# Substitutions in a minibinder against Brucella VapC

The target is the ribonuclease VapC from Brucella.

Target sequence: MYIDASAIVAIIIDEQDAAHLLTKLKQSAKPIYYSPVTFFEASVSIARQYANDTVGPQAPIAPEHIQNAQRLVEQLLKTLNAREVTVAAKTGRIAVETAATYGKVVAHPARLNMGDCFVYACTKELRIPLLCKGNDFPQTDIELA

Starting minibinder: MEELVRKVQKIMAKYIAALAKVEEEDDDDDDDDDDDDDDGDDANDAAREAILASLRKEIRELMKENKDDPEAQWFIRLMFLQFLKYIL

Structure prediction before any mutation:
């Protein structure tokens, strides 16, 4: 399965649905995949959450907290034996098509942002299910894990 | 700090030992019927989930106790993620 940043963040921060996500990861007989886009989103999202929780809403993120968040993401991906997929030029073209079909920019109910469109493109190229949180991807034709 | 490191290490060792005990008991969960060969899957999974839930509760308490110490919080989360390899 492909692991989205929303699932990575939920596990690292120990959100209420972390146990459910871990159960799905344990049940996967196939490798866990991610991409450089997912790695970036997860790292920055954790650092954003930490700054919000400790300094205040929308507080500036300290650079060292991004580096610390990156180490946490790296540790989880290592624990999962996750495999990084390449984001190639074709991936970018599929992501643009995804934005036209399901994107926030076309007011589609799925409201896929840039990162979501790349996640969609990667999972379609690999033909694997997606592990994620929220209601955005369920409003697309993607196979959910 | 050194005291936190020792406390976290003791917690992890406790839960690693608890998981090892569950795995030893897997060998007799299967009983005599010819079911799906799940090796006590339901009871074993419930025990592992209970261990994980208990650990997550202790991690949350450690995070609260150290809410003003960023280095402690990053360390506690890192150790939790390392422990997950015993669950997964």
């Amino acid at each position: 399965m492909y692991i989205d940043a929303s699932a990575i963040v939920a596990i690292i921060i120990d959100e209420q649905d972390a146990a459910h996500l871990l159960t799905k990861l344990k049940q996967s007989a196939k490798p866990i995949y991610y991409s450089p886009v997912t790695f970036f989103e997860a790292s920055v999202s954790i650092a954003r959450q930490y700054a919000n929780d400790t300094v205040g809403p929308q507080a500036p993120i300290a650079p060292e907290h991004i580096q610390n968040a990156q180490r946490l993401v790296e540790q989880l991906l290592k624990t999962l034996n996750a495999r990084e997929v390449t984001v190639a030029a074709k991936t970018g073209r599929i992501a643009v098509e995804t934005a036209a079909t399901y994107g926030k920019v076309v007011a589609h109910p799925a409201r896929l942002n840039m990162g979501d469109c790349f996640v969609y493109a990667c999972t379609k190229e690999l033909r694997i299910p997606l592990l994620c949180k929220g209601n955005d991807f369920p409003q697309t034709d993607i196979e959910l894990a | 700090m050194e005291e936190l490191v020792r406390k976290v290490q003791k917690i992890m060792a406790k839960y690693i030992a608890a998981l090892a005990k569950v795995e030893e008991e897997d060998d007799d969960d299967d009983d005599d019927d010819d079911d799906d060969d799940d090796d006590g899957d339901d009871a074993n999974d419930a025990a592992r989930e209970a261990i994980l839930a208990s650990l997550r509760k202790e991690i949350r308490e450690l995070m609260k106790e150290n809410k003003d110490d960023p280095e402690a919080q990053w360390f506690i989360r890192l150790m939790f993620l390392q422990f997950l390899k015993y669950i997964l």

All structures and effects on binding are computed rather than measured, and each outcome reflects how a structure prediction model judges the interface.

## Helices 2 and 3 of the binder

Versus the starting design, the mutant carrying R60K, Q82S and K85T is predicted to be a far weaker binder. On helix 2, R60 forms a salt bridge with target D14, whereas lysine only grazes target E15. On helix 3, the short serine gives up the hydrogen bond and packing that Q82 makes with target Q75, and position 85 stays marginally in touch with target T79. The three effects cannot be separated, and the starting sequence remains the working design.

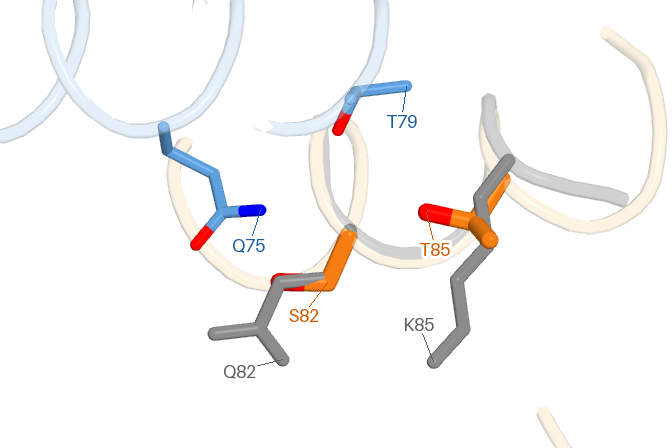
Q82S and K85T beside target Q75 and T79, with old side chains in gray, new ones in orange and target residues in blue. Dashes in these pictures mark polar contacts in a single prediction; some don't hold up in repeat predictions, and the text doesn't count them.

Following R77A, L78Q and L84Y, all on helix 3, the design is expected to bind far more weakly. Alanine loses the hydrogen bonds from R77 to the backbone of target I12 and I13. Q78 trades packing on target Q75 for a backbone hydrogen bond, and Y84 reaches target I11 as well as L22. Binder Q82 also loses its hold on target Q75. No single substitution can be blamed, and none is kept.

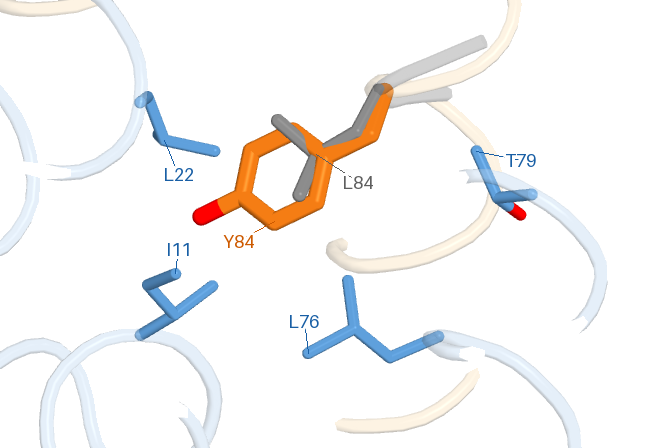
L84Y among target I11, L22, L76 and T79.

R77W alone gives a predicted loss of affinity and is discarded. Tryptophan lies against target I13, Y50 and L72 but lacks the arginine's hydrogen bonds to the target backbone. Although binder Q73 picks up target Y50, binder L81 loses target Q75, L76 and T79, suggesting that the rigid, bulky ring unseats the next turn of helix 3.

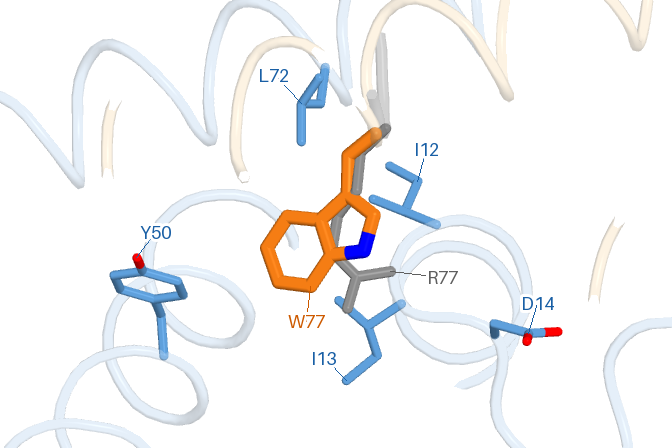
R77W with target I12, I13, D14, Y50 and L72.

Compared with the working design, the mutant combining M12F, R48I and L78M is modelled as the stronger binder. On helix 2, R48 holds a positive charge near target K26, while isoleucine packs against that lysine, plausibly replacing repulsion with a nonpolar contact. Nearby, binder E49 gains a hydrogen bond to target T23, and binder L52 meets target L22. On helix 3, M78 keeps the leucine's contacts with target L72 and Q75 and extends to R71. Position 12, on helix 1, has no lasting contact either way. The credit belongs to the set, and all three enter the working design.

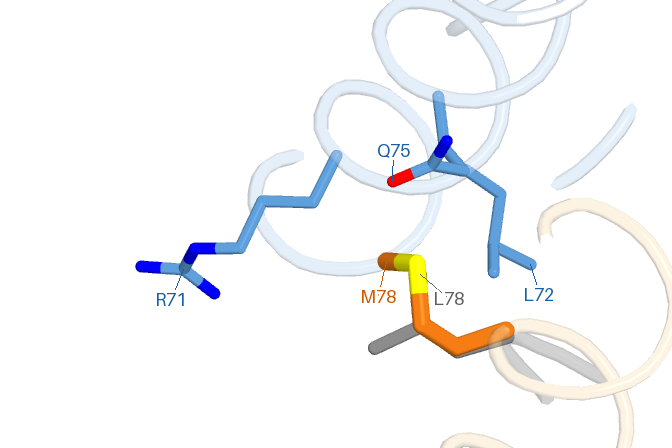
L78M against target R71, L72 and Q75.

## Positions outside the contact surface

With V5I, the design is expected to bind about as strongly as before. Neither valine nor the slightly larger isoleucine steadily engages the target from this helix 1 position, and V5 stays.

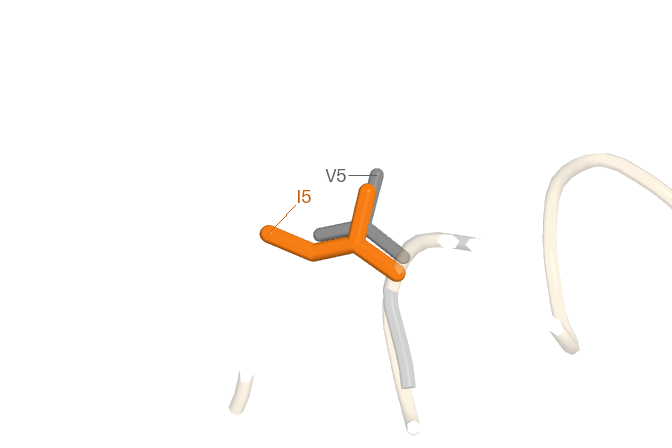
V5I, with no target residue near enough to be drawn.

The D37E mutant leaves predicted affinity essentially level. The substitution lengthens a helix 2 side chain while preserving its negative charge, and neither form finds a stable partner on the target. It is not carried forward.

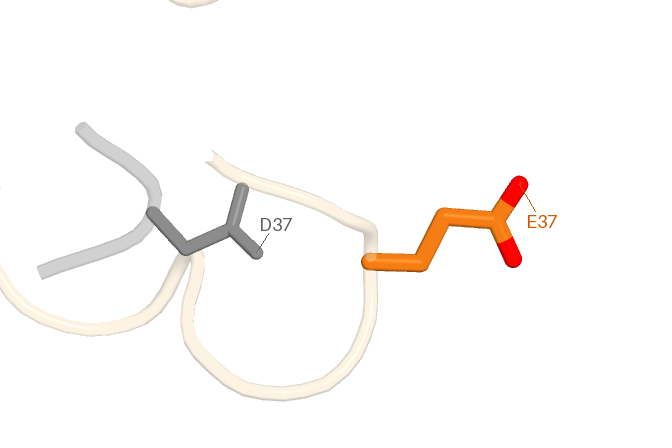
D37E, with the old binder laid onto the new pose and no target residue close enough to draw.

## Helix 3 and its neighbours

Against the working design, the K85T mutant is predicted to be the weaker binder. K85 only brushes target T79, whereas threonine packs against target L22 and T79 and makes a backbone hydrogen bond to K26. Binder W74 and L88 also gain contacts, but I48, E49 and L52 on helix 2 lose theirs with target K26, T23 and L22. The binder appears to shift, although this exchange does not by itself explain the decline. K85 is retained.

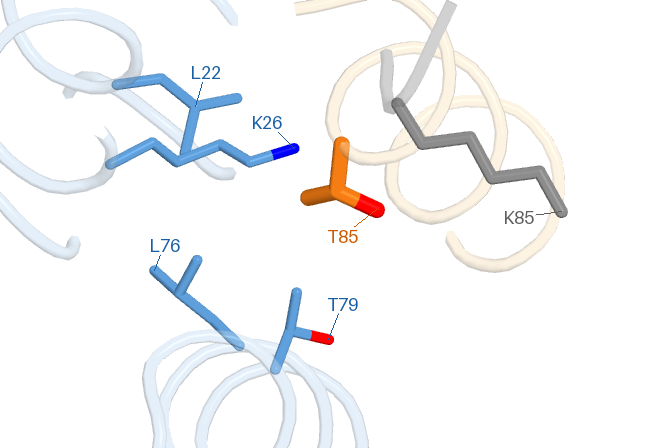
K85T near target L22, K26, L76 and T79, with the old binder laid onto the new pose.

After L19H, Q73K and Q82A, computed binding is weaker, and the set is dropped. Position 19, on helix 1, shows no steady contact in either form. On helix 3, K73 loses the glutamine's faint contact with target Y50, and A82 still rests on target Q75 without the hydrogen bond. These modest differences do not reveal which substitution is responsible.

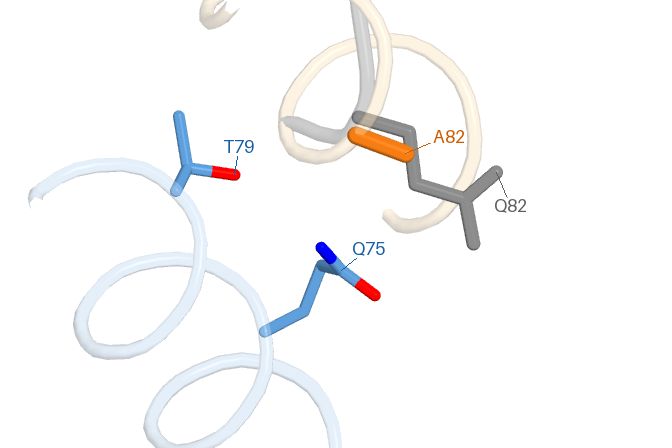
Q82A beside target Q75 and T79.

R77K yields roughly unchanged predicted affinity. Lysine preserves the hydrogen bond to the backbone of target I12 and the contact with L72, and leans on target I12 in place of I13. A slender, flexible, positive side chain seems to suit this site better than tryptophan does. The working design keeps arginine.

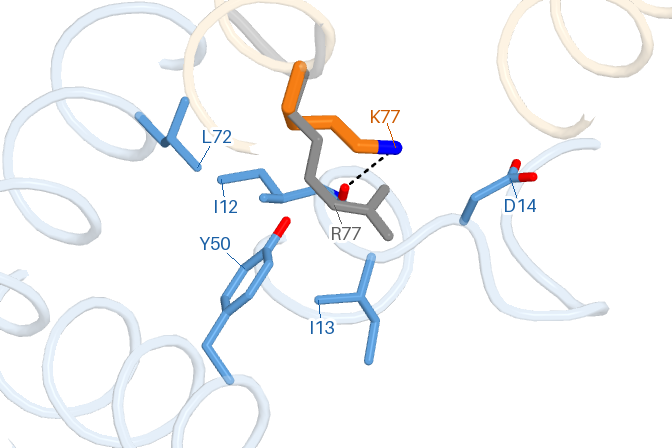
R77K with target I12, I13, D14, Y50 and L72.

Relative to the working design, the single L84Y mutant is modelled as a far weaker binder. Tyrosine keeps the leucine's contact with target L22 and adds packing and a hydrogen bond at target I11, the latter to its backbone. Meanwhile, binder I48, E49 and L52 come away from target K26, T23 and L22. The large ring probably fits poorly in a nonpolar site suited to leucine, despite its extra contacts. L84 stays.

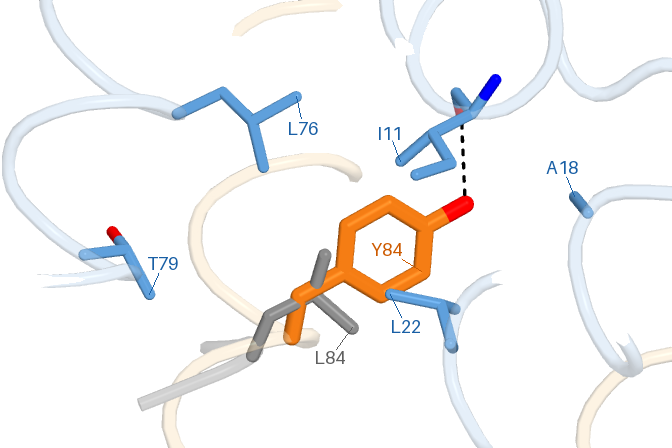
L84Y among target I11, A18, L22, L76 and T79.

Following D45T, W74L and R77K, the design is expected to bind about as well as before. On helix 2, T45 gives up the salt bridge to target K26. L74 holds target N68 and L72 but lacks the tryptophan's reach to Y50, H65 and A69, while K77 still bonds to the backbone of target I12. The lost contacts may be dispensable, or offset by gains such as a backbone hydrogen bond between binder I87 and target K26. None of the three is adopted.

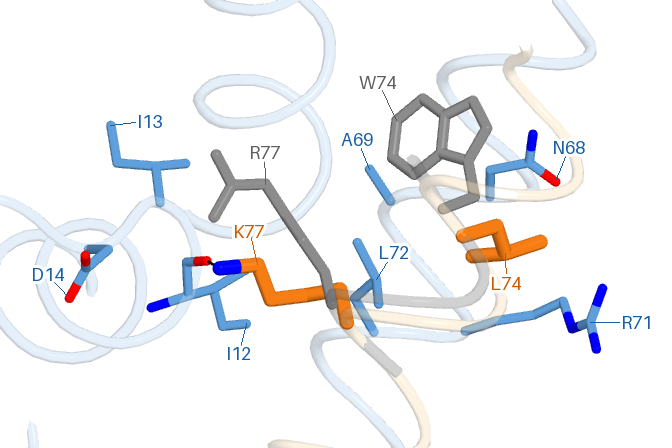
W74L and R77K with target residues including I12, I13, N68 and L72.

The mutant with F80Y, Q82M and I87V, all on helix 3, shows no clear change in predicted affinity. Positions 80 and 87 only skim the target before and after. M82 packs against target Q75 without the glutamine's hydrogen bond, which suggests that the bond contributes little. The working design is unchanged.

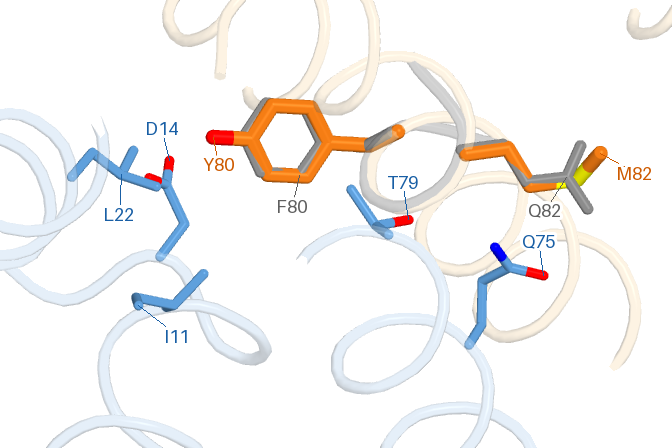
Q82M and F80Y with target I11, D14, L22, Q75 and T79.

Versus the working design, the mutant carrying L81F, Q82L and L84N is predicted to be a far weaker binder and is discarded. Beforehand, L81 sits among target I12, L72, Q75 and L76, Q82 bonds to target Q75, and L84 rests on target L22. The mutant cannot be placed reliably on the target, so its contacts are unknown. Crowding by phenylalanine and a polar asparagine on a nonpolar surface are both plausible causes.

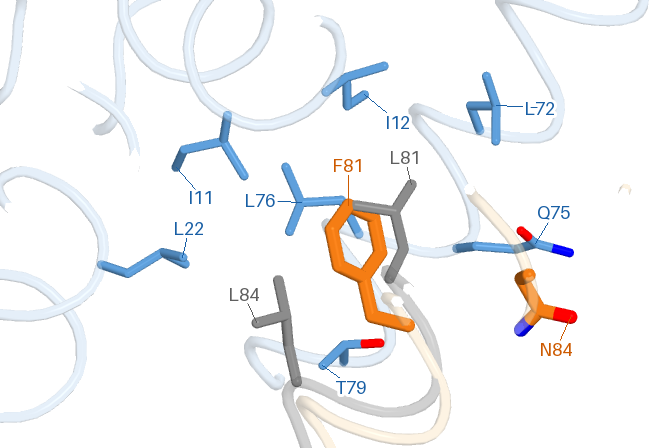
L81F and L84N with target residues including I12, L22, L72 and L76.

With D31A, D45A and W74F, modelled binding is about as strong as before. Position 31 lies in a loop without steady contacts, A45 loses the salt bridge to target K26, and F74 covers target N68, R71 and L72 while leaving Y50, H65 and A69. Binder I48, E49 and L52 lose the same contacts as in the K85T and L84Y mutants, so those losses alone are unlikely to explain the earlier declines. The set is not kept.

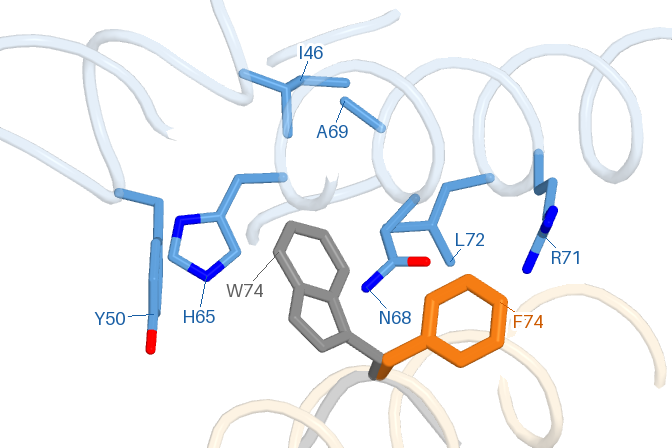
W74F with target residues including Y50, H65, N68, R71 and L72.

Q82A alone brings a predicted gain in affinity and joins the working design. Alanine drops the hydrogen bond to target Q75 but still packs there. Helix 2 adjusts as well: D45 bonds to target Q27, I48 meets target T23, and E49 trades its bond to target T23 for contact with target A19. Alanine is small and favors helices, so it may let the binder settle more comfortably. The earlier loss with L19H, Q73K and Q82A therefore probably involves one or both of the other substitutions.

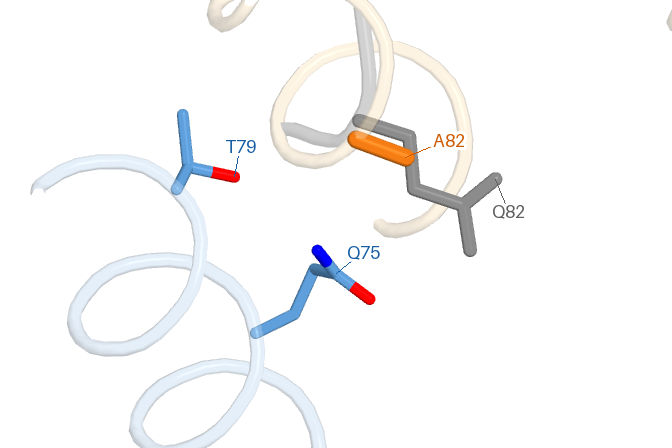
Q82A next to target Q75 and T79.

## Polar contacts of helix 2 and the patch around target L72

Compared with the updated working design, the mutant with K10E, D37E and D45A is predicted to be an equally good binder. Positions 10 and 37, on helices 1 and 2, have no stable target partners. A45 loses the hydrogen bond to target Q27 and only grazes that residue and T23, again suggesting that the aspartate is dispensable. None is carried forward.

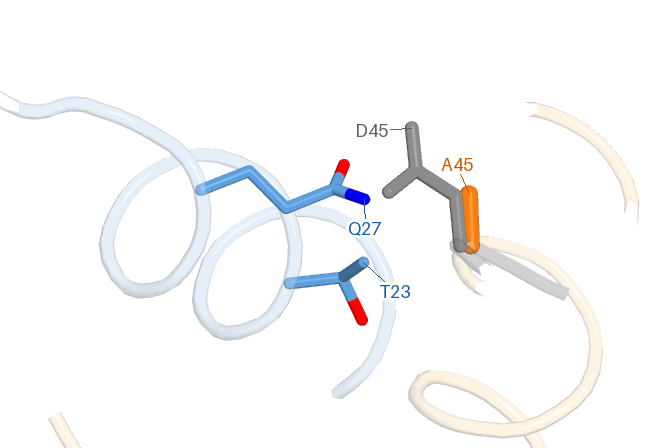
D45A near target T23 and Q27.

After W74H, the design is expected to bind about as tightly as before. The smaller, more polar ring loses target Y50 but stays against N68 and L72, the same pair that leucine and phenylalanine retain. W74 remains in place.

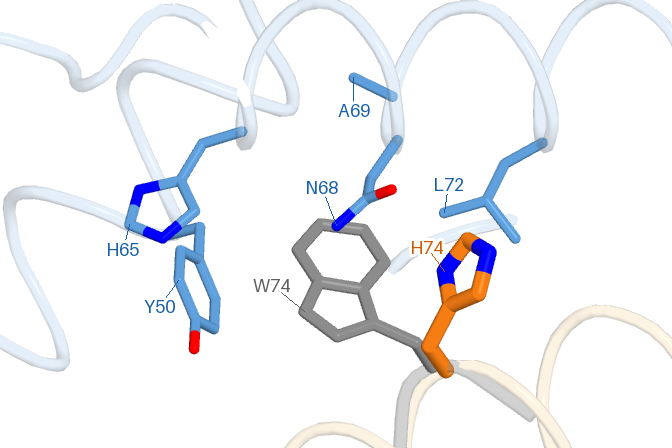
W74H with target Y50, H65, N68, A69 and L72.

Combining V8L, W74H and R77K leaves computed affinity about level, and the set is not adopted. Position 8, on helix 1, makes no steady contact, and H74 again keeps target N68 and L72. Here K77 touches target L72 without the arginine's hydrogen bond to the backbone of target I12, so that bond appears not to be essential.

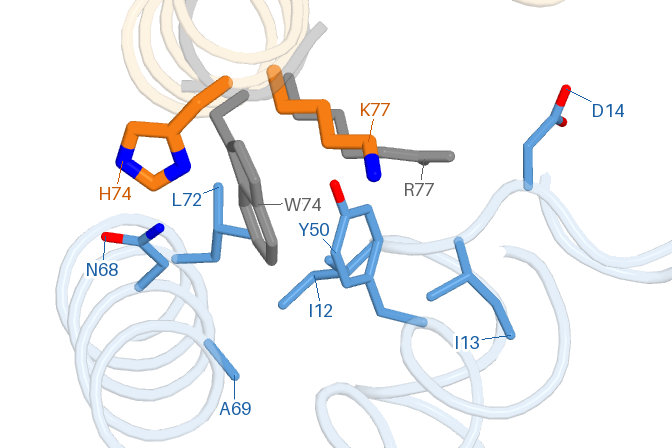
W74H and R77K with target residues including I12, Y50, N68 and L72.

Against the working design, the R56Q mutant is modelled as a comparable binder. On helix 2, R56 forms a salt bridge with target D14 and lies against D14 and L22. Glutamine instead hydrogen bonds to target D14 and the backbone of A19, and packs against target A18 and A19. These neutral contacts may compensate for the lost charge pair. R56 is retained.

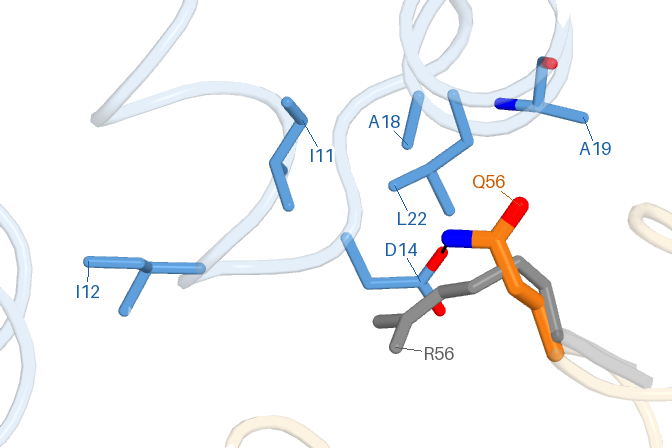
R56Q with target residues including D14, A18, A19 and L22.

## The whole interface

The best design overall carries M12F, R48I, L78M and Q82A. It is predicted to bind more strongly than the starting design, and its interface is modelled with confidence.

Final sequence: MEELVRKVQKIFAKYIAALAKVEEEDDDDDDDDDDDDDDGDDANDAAIEAILASLRKEIRELMKENKDDPEAQWFIRMMFLAFLKYIL

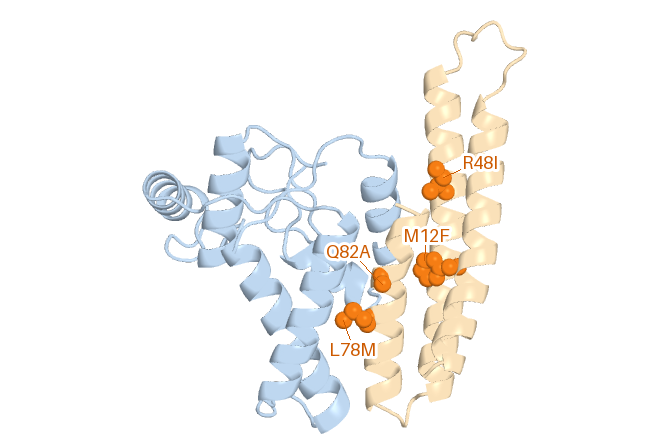
The final complex, with the target in pale blue, the binder in pale orange and side chains that differ from the start as orange spheres.

The predictions favor a nonpolar face on binder helix 3, built from medium-sized side chains. M78 and L81 cover the surface around target L72 and Q75, while L84 and L88 meet target L22. Alanine is preferred over glutamine at binder position 82, even at the cost of a hydrogen bond. Position 77 suits arginine or lysine. Position 74 is more permissive, accepting histidine and, in combined mutants, leucine or phenylalanine, all of which reach target N68 and L72.

On helix 2, the favored design places nonpolar I48 beside target K26 instead of a like charge, although that substitution is never tested alone. Binder R56 and R60 pair with target D14. Glutamine can stand in at 56, whereas the only replacement of R60 comes in a triple mutant with far weaker predicted binding. Binder D45 appears optional, and conservative changes away from the interface make little difference.

The predictions argue against tryptophan at binder position 77, threonine at 85 and especially tyrosine at 84, and against the combination of L81F, Q82L and L84N. Each of those three single substitutions adds local contacts while disturbing others, so the modelled preference seems to be for side chains that fit the existing seating of both helices.